The target was an archaeal HEPN domain-containing protein, possibly a single domain of a longer chain. Its site combined a helical surface rich in aromatic and aliphatic side chains with loops bearing charged residues and accessible backbone groups.

Target sequence: MREEVSNWWKQALRDLESAKNALRYKDYYVSSFLSQQAVEKALKALYIEKYDELLRIHDIVFFAKKVGLPDDLIAACKRLNPVYAETRYPDASGKLPAYEYSKDDATNDLKDAEKVLTWIEKKT

Starting binder, a nanobody: QVQLQESGGGLEQPGGSLRLSCATSGVDLSTDIIGWYRQAPGKQRELVATFFSGVLTLYADFVEGRFTISRDNAKNTVYLQMNGLRPEDTAVYYCHAAVRRSIDGPYRQYWGQGTQVTVSS

Folding the sequences together gives this model.
Amino acid sequence: MREEVSNWWKQALRDLESAKNALRYKDYYVSSFLSQQAVEKALKALYIEKYDELLRIHDIVFFAKKVGLPDDLIAACKRLNPVYAETRYPDASGKLPAYEYSKDDATNDLKDAEKVLTWIEKKT
Amino acid sequence: QVQLQESGGGLEQPGGSLRLSCATSGVDLSTDIIGWYRQAPGKQRELVATFFSGVLTLYADFVEGRFTISRDNAKNTVYLQMNGLRPEDTAVYYCHAAVRRSIDGPYRQYWGQGTQVTVSS
């Protein structure tokens, strides 16, 4: 049954749209947070479709390699991969690094996420 | 001057509920970012929920729909309603605020002193 795959993909699309909205409102932390989540969910959808298994990990580079993304999109995932931790875990000084994200950081993360989701959509 | 004070922690049974409160001063709940983090013994502090005025509410994956962040602007208070408590939820829960005075200025981050939540095993 592919209902689980469809649900992950729909959530990925919603997160991407929310990331675009957050960027318009200059919430760069939120935009990057949701850009990374969109990619993670889209890759999990494709991973489940290919391997019939859900892994509870957040390493999007691992997923990207396993599902066969081209090298330029693996590079996009490498740029997005740190965002998961930088938005959730304070550093040694007690500060969340992602609150220092710039407009350019968030814009680039969104563009990387859009490219990955577009590629995945064409494969399905 | 920003101040954050948590309350509402305590001892609960698995499946039980608690409501945490964060009383704020020096924070504009309509524009500033406020959220809840937790730290279990021997673990790093981690996001539980963050409220972004004008955008959305974000939850950590482990919340799994069990917790709800909300606010009362008239009381300058943010809440975390915690349902379906599990032993893994045992931690000190901290209120966190990210405040900037201008759209182009840096965020300043503030923490409360924390409130202990203990869920018996």
């Amino acid at each position: 049954m592919r209902e689980e795959v469809s649900n992950w993909w729909k959530q990925a699309l919603r997160d991407l749209e929310s990331a675009k909205n957050a960027l318009r409102y200059k919430d760069y932390y939120v935009s990057s947070f949701l850009s990374q989540q969109a990619v993670e969910k889209a890759l999990k959808a494709l991973y489940i479709e290919k391997y019939d298994e859900l892994l509870r990990i957040h390493d999007i580079v691992f997923f990207a390699k396993k599902v066969g993304l081209p090298d330029d999109l693996i590079a996009a995932c490498k740029r997005l991969n740190p965002v998961y931790a930088e938005t959730r875990y304070p550093d040694a000084s007690g500060k969340l690094p992602a609150y220092e994200y710039s407009k350019d950081d968030a814009t680039n993360d969104l563009k990387d996420a859009e490219k990955v989701l577009t590629w995945i959509e064409k494969k399905t | 001057q920003v101040q954050l004070q948590e309350s509402g922690g305590g001892l609960e049974q698995p499946g039980g509920s608690l409501r945490l409160s964060c009383a704020t001063s020096g924070v504009d709940l309509s524009t500033d970012i406020i959220g809840w983090y937790r730290q279990a013994p021997g673990k790093q502090r981690e996001l539980v929920a963050t409220f972004f005025s004008g955008v959305l509410t974000l939850y950590a994956d482990f919340v799994e729909g069990r917790f709800t962040i909300s606010r009362d602007n008239a009381k300058n208070t943010v809440y975390l309603q915690m349902n379906g408590l599990r032993p893994e939820d045992t931690a000190v829960y901290y209120c966190h605020a990210a405040v900037r005075r201008s759209i182009d200025g840096p965020y300043r981050q503030y923490w409360g002193q924390g409130t202990q939540v203990t869920v018996s095993s």

Residues are numbered sequentially along each chain, without an antibody scheme. Every structure and binding effect described here was computed, not measured. Each variant was made from, and compared with, the best design up to that point, called the parent.

The first variant changed Ala98 to Met in the binder's CDR3, where alanine had rested against target Tyr99. Predicted binding was greatly reduced, and no reliable complex emerged. Methionine probably needed more room than a position suited to a methyl group could offer.

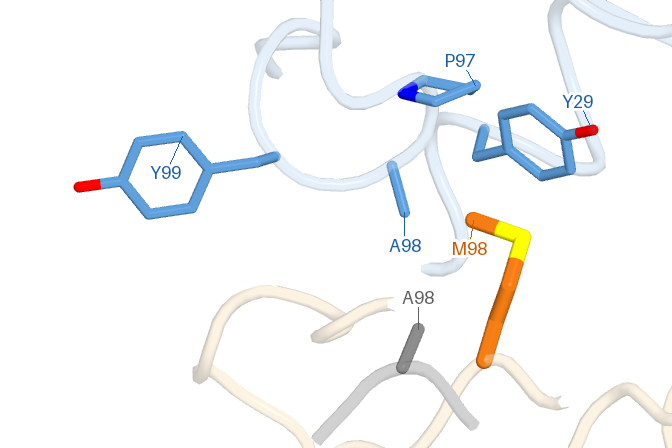
Ala98 to Met near target Tyr29 and Tyr99, with the old side chain gray, the new one orange and target residues blue. Each close-up shows one of several predicted models, with close polar atoms joined by dashes; the text follows the consensus of the predictions, so the two can differ.

Phe52 to Tyr in CDR2 came with Tyr107 to Asp in CDR3. The phenylalanine had touched target Tyr29 and Val30, and the tyrosine target Tyr99. The calculation strongly disfavored the pair and could not place the binder with confidence. Both swaps added polarity at hydrophobic contacts, so either could have been responsible.

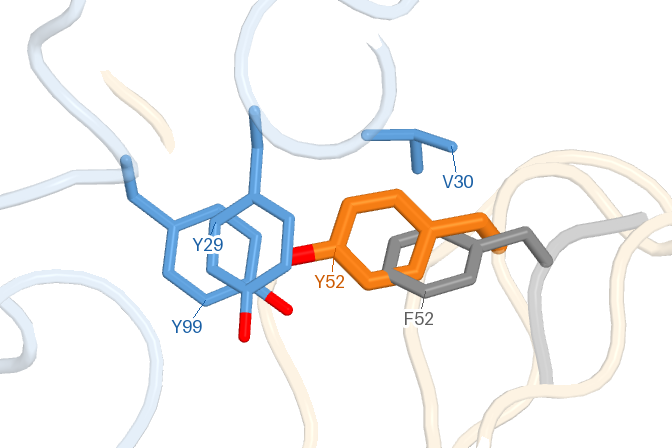
Phe52 to Tyr, overlaid on the parent's pose, with target Tyr29, Val30 and Tyr99.

His96 to Met replaced a CDR3 ring that lay against target Leu96 and Tyr99. The modelled interface deteriorated sharply. Methionine kept the tyrosine contact but lost the leucine, although binder Tyr37 reached target Pro90. The flat histidine may have bridged its neighbors better than a flexible chain could.

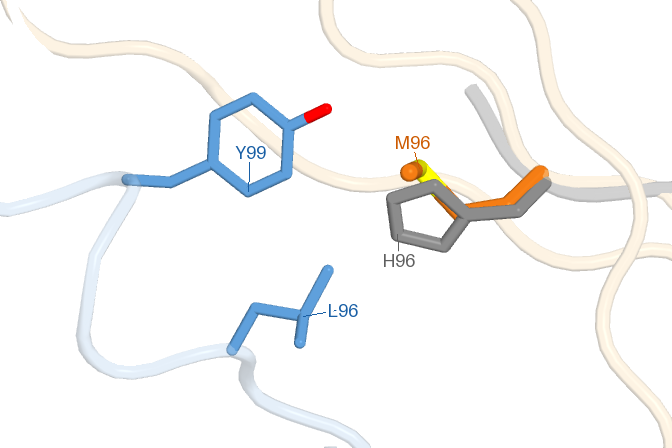
His96 to Met beside target Leu96 and Tyr99.

Leu56 to Val shortened a CDR2 residue that only grazed target Val30 and Leu34. This swap was predicted to improve binding, and the variant became the parent. Valine still just brushed target Val30, while binder Trp111 gained contact with target Leu96. The local contacts did not explain the gain, though a beta-branched residue may have suited the backbone here.

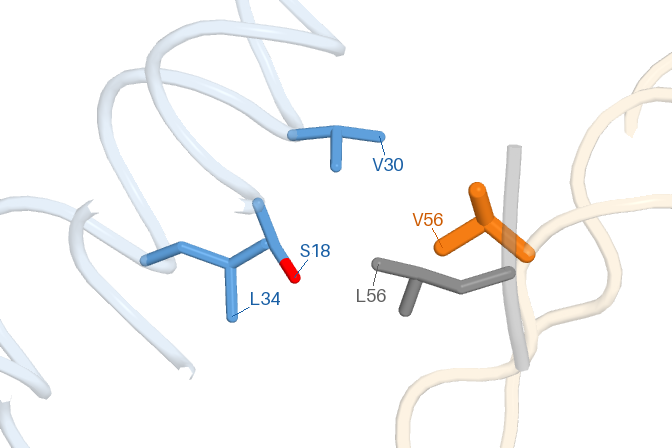
Leu56 to Val near target Val30 and Leu34.

The next variant combined Phe52 to Asn, at the contact with target Tyr29 and Val30, and Ile103 to Tyr, where CDR3 leaned on target Lys26. By the model, it was less likely to bind. Asparagine hydrogen-bonded to target Asp27 and kept Val30 but lost Tyr29. The new tyrosine touched target Tyr25 and Lys26, bonding to the backbone of the former. The added hydrogen bonds perhaps failed to repay the lost aromatic packing, but neither swap was tested alone.

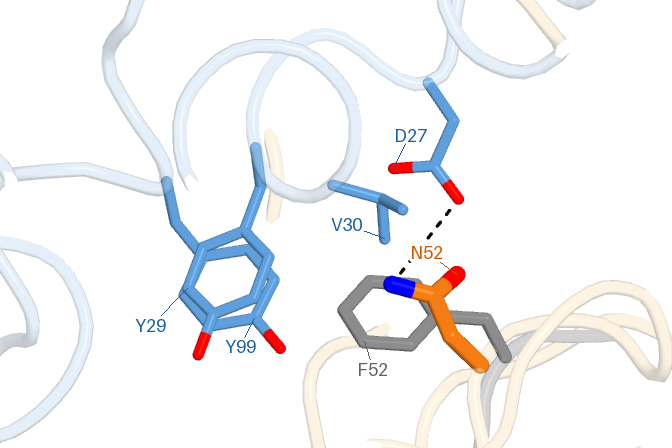
Phe52 to Asn among target Asp27, Tyr29, Val30 and Tyr99.

Tyr107 to Pro removed a binder ring that met target Tyr99. Predicted binding fell steeply. Proline still touched that tyrosine, but contacts shifted elsewhere: binder Trp111 lost target Leu96, and binder Tyr37 bonded to the backbone of target Thr87. The smaller surface, or proline's constraint on the loop, may have altered how the nanobody sat.

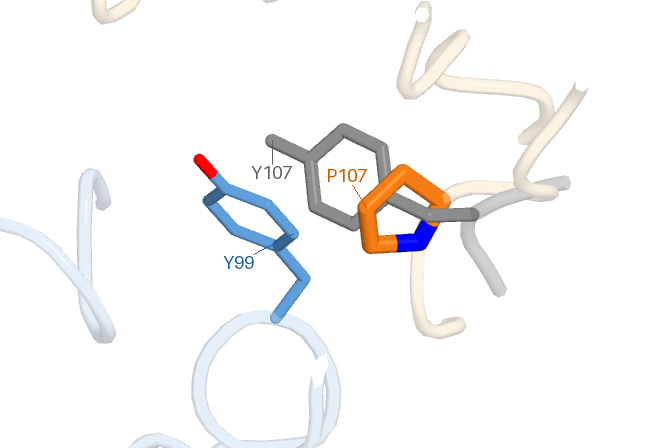
Tyr107 to Pro beside target Tyr99.

Phe52 to Ile was paired with Gln109 to His. The phenylalanine had covered target Tyr29 and Val30, while the CDR3 glutamine lay along target Lys95, Leu96 and Tyr99 and hydrogen-bonded to the Leu96 backbone. The model found this variant much less likely to bind and gave no trustworthy arrangement. Loss of the aromatic face or of the amide's bonding geometry could account for that.

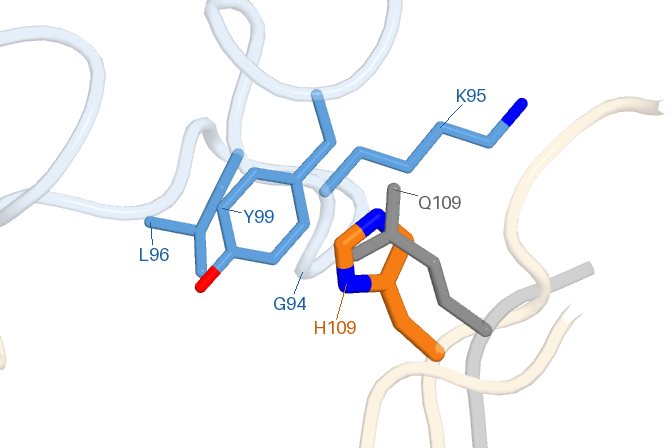
Gln109 to His with target Gly94, Lys95, Leu96 and Tyr99.

Phe52 to Lys, on its own, replaced the ring lying against target Tyr29 and Val30. It was predicted to impair binding severely, and no dependable pose was found. Although target Asp27 was nearby, this patch seemed to need a hydrophobic ring more than a complementary charge.

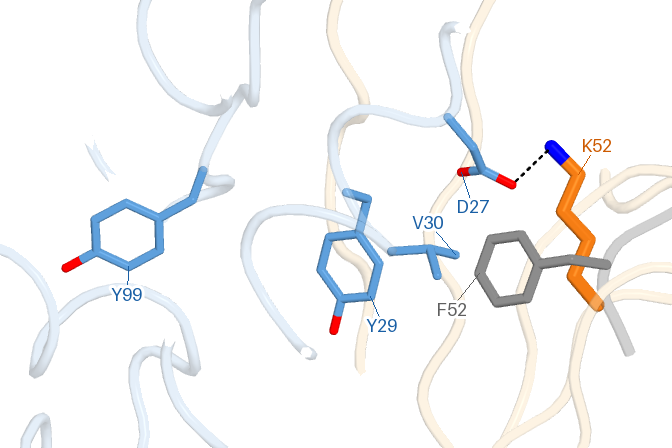
Phe52 to Lys near target Asp27, Tyr29 and Val30.

Phe52 to Leu and Ile103 to Phe exchanged hydrophobic residues, the first at target Tyr29 and Val30 and the second at target Lys26. The modelled interface deteriorated greatly. Leucine held only Val30, while the new phenylalanine stayed on Lys26. Binder Ser53 and Arg100 gained a hydrogen bond and a salt bridge, respectively, with target Asp27. Hydrophobicity alone may have been insufficient at binder position 52, though the other swap could have contributed.

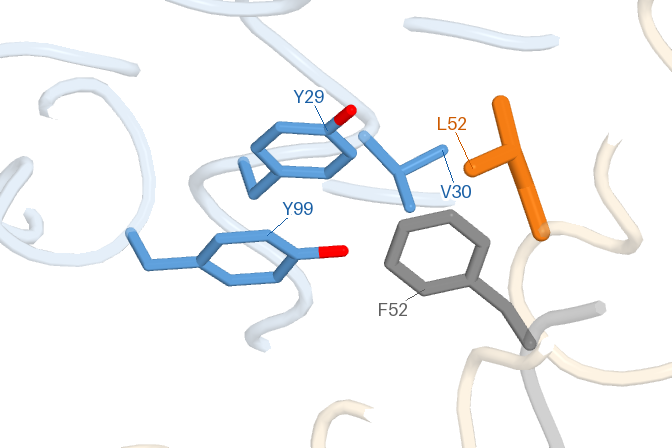
Phe52 to Leu with target Tyr29, Val30 and Tyr99.

Tyr107 to Arg put a long cation where the binder's ring had met target Tyr99. The calculation heavily disfavored it, leaving the binder's placement uncertain. Arginine can stack on aromatic rings, but here it apparently could not stand in for tyrosine.

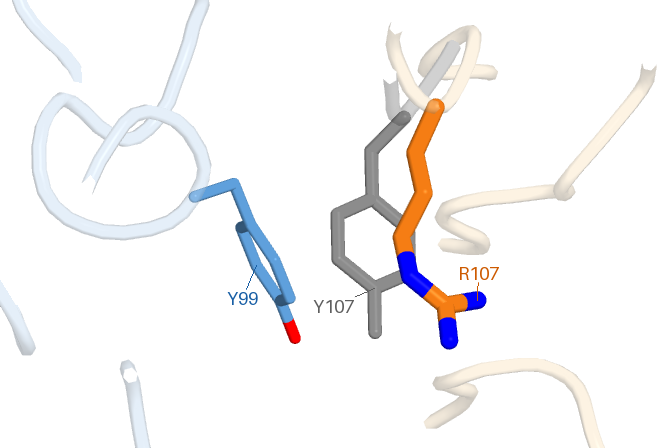
Tyr107 to Arg, overlaid on the parent's pose, beside target Tyr99.

Another variant joined Phe52 to Leu with Gln109 to Glu, altering the ring on target Tyr29 and Val30 and the amide along target Lys95, Leu96 and Tyr99. Predicted binding was much reduced. Leucine again lost Tyr29, and glutamate kept the backbone hydrogen bond but no longer touched Lys95. Binder Trp111 also left target Leu96. Thinner packing in both regions may have outweighed new hydrogen bonds elsewhere.

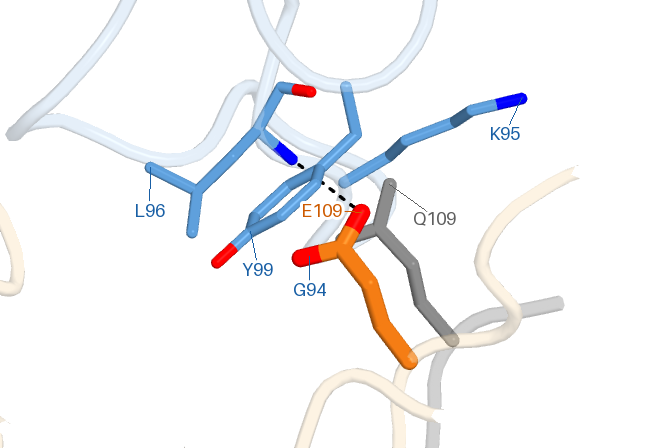
Gln109 to Glu beside target Lys95, Leu96 and Tyr99.

Leu58 to Ile accompanied Tyr107 to Arg. The CDR2 leucine had nestled among target Tyr29, Phe33 and Leu34, and the tyrosine against target Tyr99. This variant was far less likely to bind, by the model, and had no credible pose. Since the arginine alone had done similar harm, little could be learned about the isoleucine.

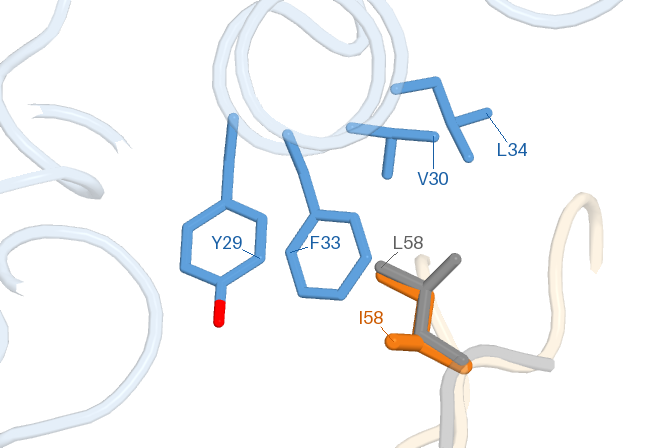
Leu58 to Ile, overlaid on the parent's pose, with target Tyr29, Val30, Phe33 and Leu34.

Tyr107 to Ser kept a hydroxyl but removed the ring that contacted target Tyr99. The swap was predicted to impair binding greatly, and the complex could not be modelled reliably. Together with the proline and arginine results, this suggested that the aromatic surface mattered.

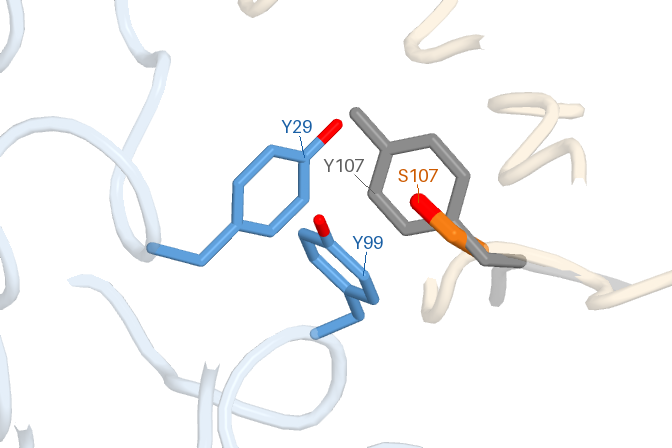
Tyr107 to Ser near target Tyr29 and Tyr99.

Ile33 to Ala trimmed a CDR1 residue touching target Tyr99, while Val56 to Ile extended one that skimmed target Val30. The modelled interface improved, and both swaps passed into the new parent. Alanine retained its contact, and isoleucine settled against Val30. Binder Phe52 now also reached target Tyr99, and binder Leu58 reached target Val30. Alanine may have made room for the ring while isoleucine filled a gap, but their contributions were not separated.

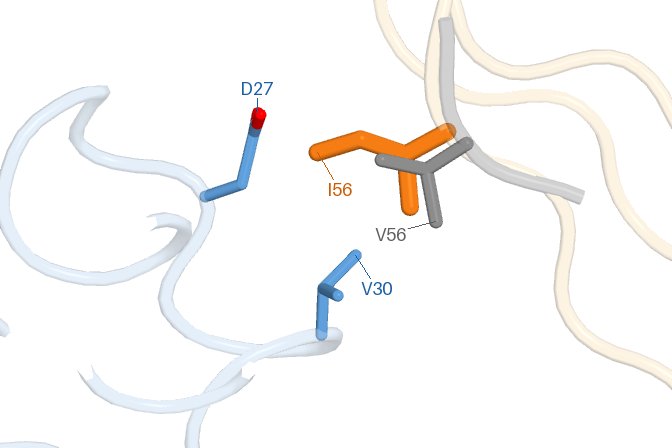
Val56 to Ile beside target Asp27 and Val30.

Ala33 to Tyr and Phe52 to Trp enlarged two binder residues that shared target Tyr99, the phenylalanine also touching target Tyr29 and Val30. The pair was strongly disfavored by the calculation, with no convincing bound structure. Crowding within this closely packed patch was a plausible cause.

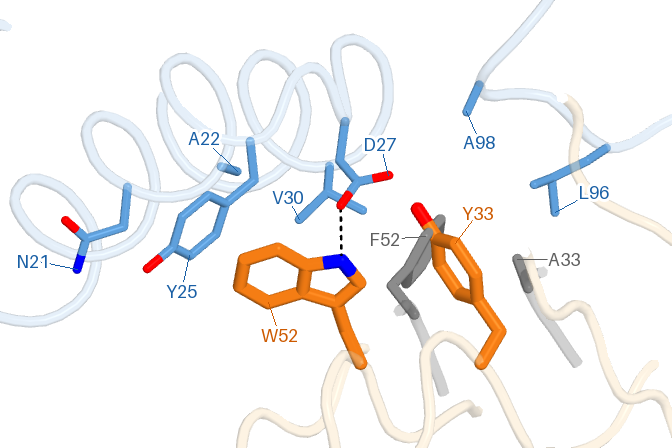
Phe52 to Trp and Ala33 to Tyr, with target residues including Tyr25, Asp27, Val30 and Leu96.

Ala33 to Lys came with Asp104 to Glu. The alanine had touched target Tyr99, and the CDR3 aspartate had formed a salt bridge with target Lys26. Predicted binding was reduced. Glutamate preserved that bridge, and lysine added one to target Asp27 while staying on Tyr99. However, binder Phe52 traded target Tyr99 for Phe33 and Leu34, and binder Ile56 lost target Val30. The new charge pair probably came at the expense of packing.

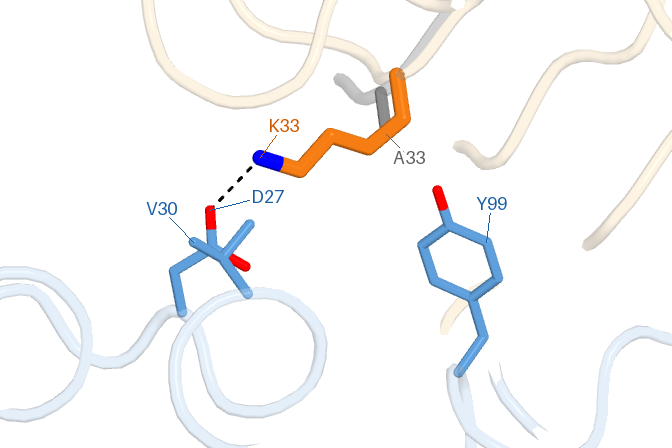
Ala33 to Lys among target Asp27, Val30 and Tyr99.

Ala33 to Leu and Ile103 to Leu changed the binder's contacts with target Tyr99 and Lys26, respectively. The modelled interface deteriorated sharply. Both leucines kept those partners, but binder Phe52 lost target Tyr99, binder Ile56 lost target Val30, and binder Leu58 lost target Tyr29. Bulk at position 33 may have displaced CDR2, although the second swap could not be excluded.

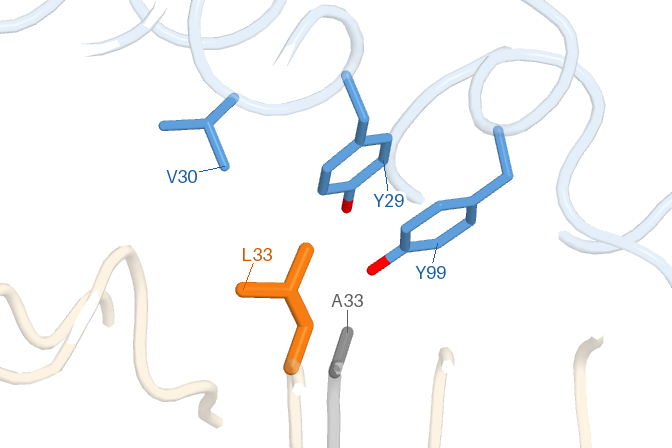
Ala33 to Leu near target Tyr29, Val30 and Tyr99.

The best design overall carried Ile33 to Ala and Leu56 to Ile, the latter reached through valine. Its predicted binding was greatly improved over the start, and its interface was modelled with confidence.

Final sequence: QVQLQESGGGLEQPGGSLRLSCATSGVDLSTDAIGWYRQAPGKQRELVATFFSGVITLYADFVEGRFTISRDNAKNTVYLQMNGLRPEDTAVYYCHAAVRRSIDGPYRQYWGQGTQVTVSS

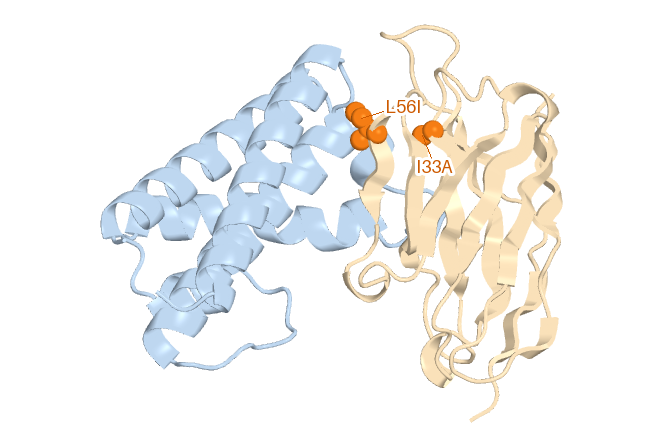
The final complex, with the target pale blue, the binder pale orange, and the changed side chains, Ala33 and Ile56, as orange spheres.

The predictions favored a binder that fitted closely around target Tyr99 and the neighboring Tyr29 and Val30. On the binder, single swaps supported an aromatic Phe52 and Tyr107, a flat His96 and a small Ala98. They also favored valine over leucine at position 56, while paired swaps pointed to isoleucine there, a small residue at 33 and, less certainly, a neutral glutamine at 109. Binder Leu58 covered the hydrophobic helical surface, Ile103 lay on target Lys26, and binder Arg100 and Asp104 paired with target Asp27 and Lys26. Framework Leu47 and Trp111 supplied packing and hydrogen bonds to the target backbone, though neither was varied. By these calculations, the changes to avoid were removing the rings at binder positions 52 and 107, adding bulk at 33 or 98, and accepting new polar contacts at the cost of hydrophobic fit.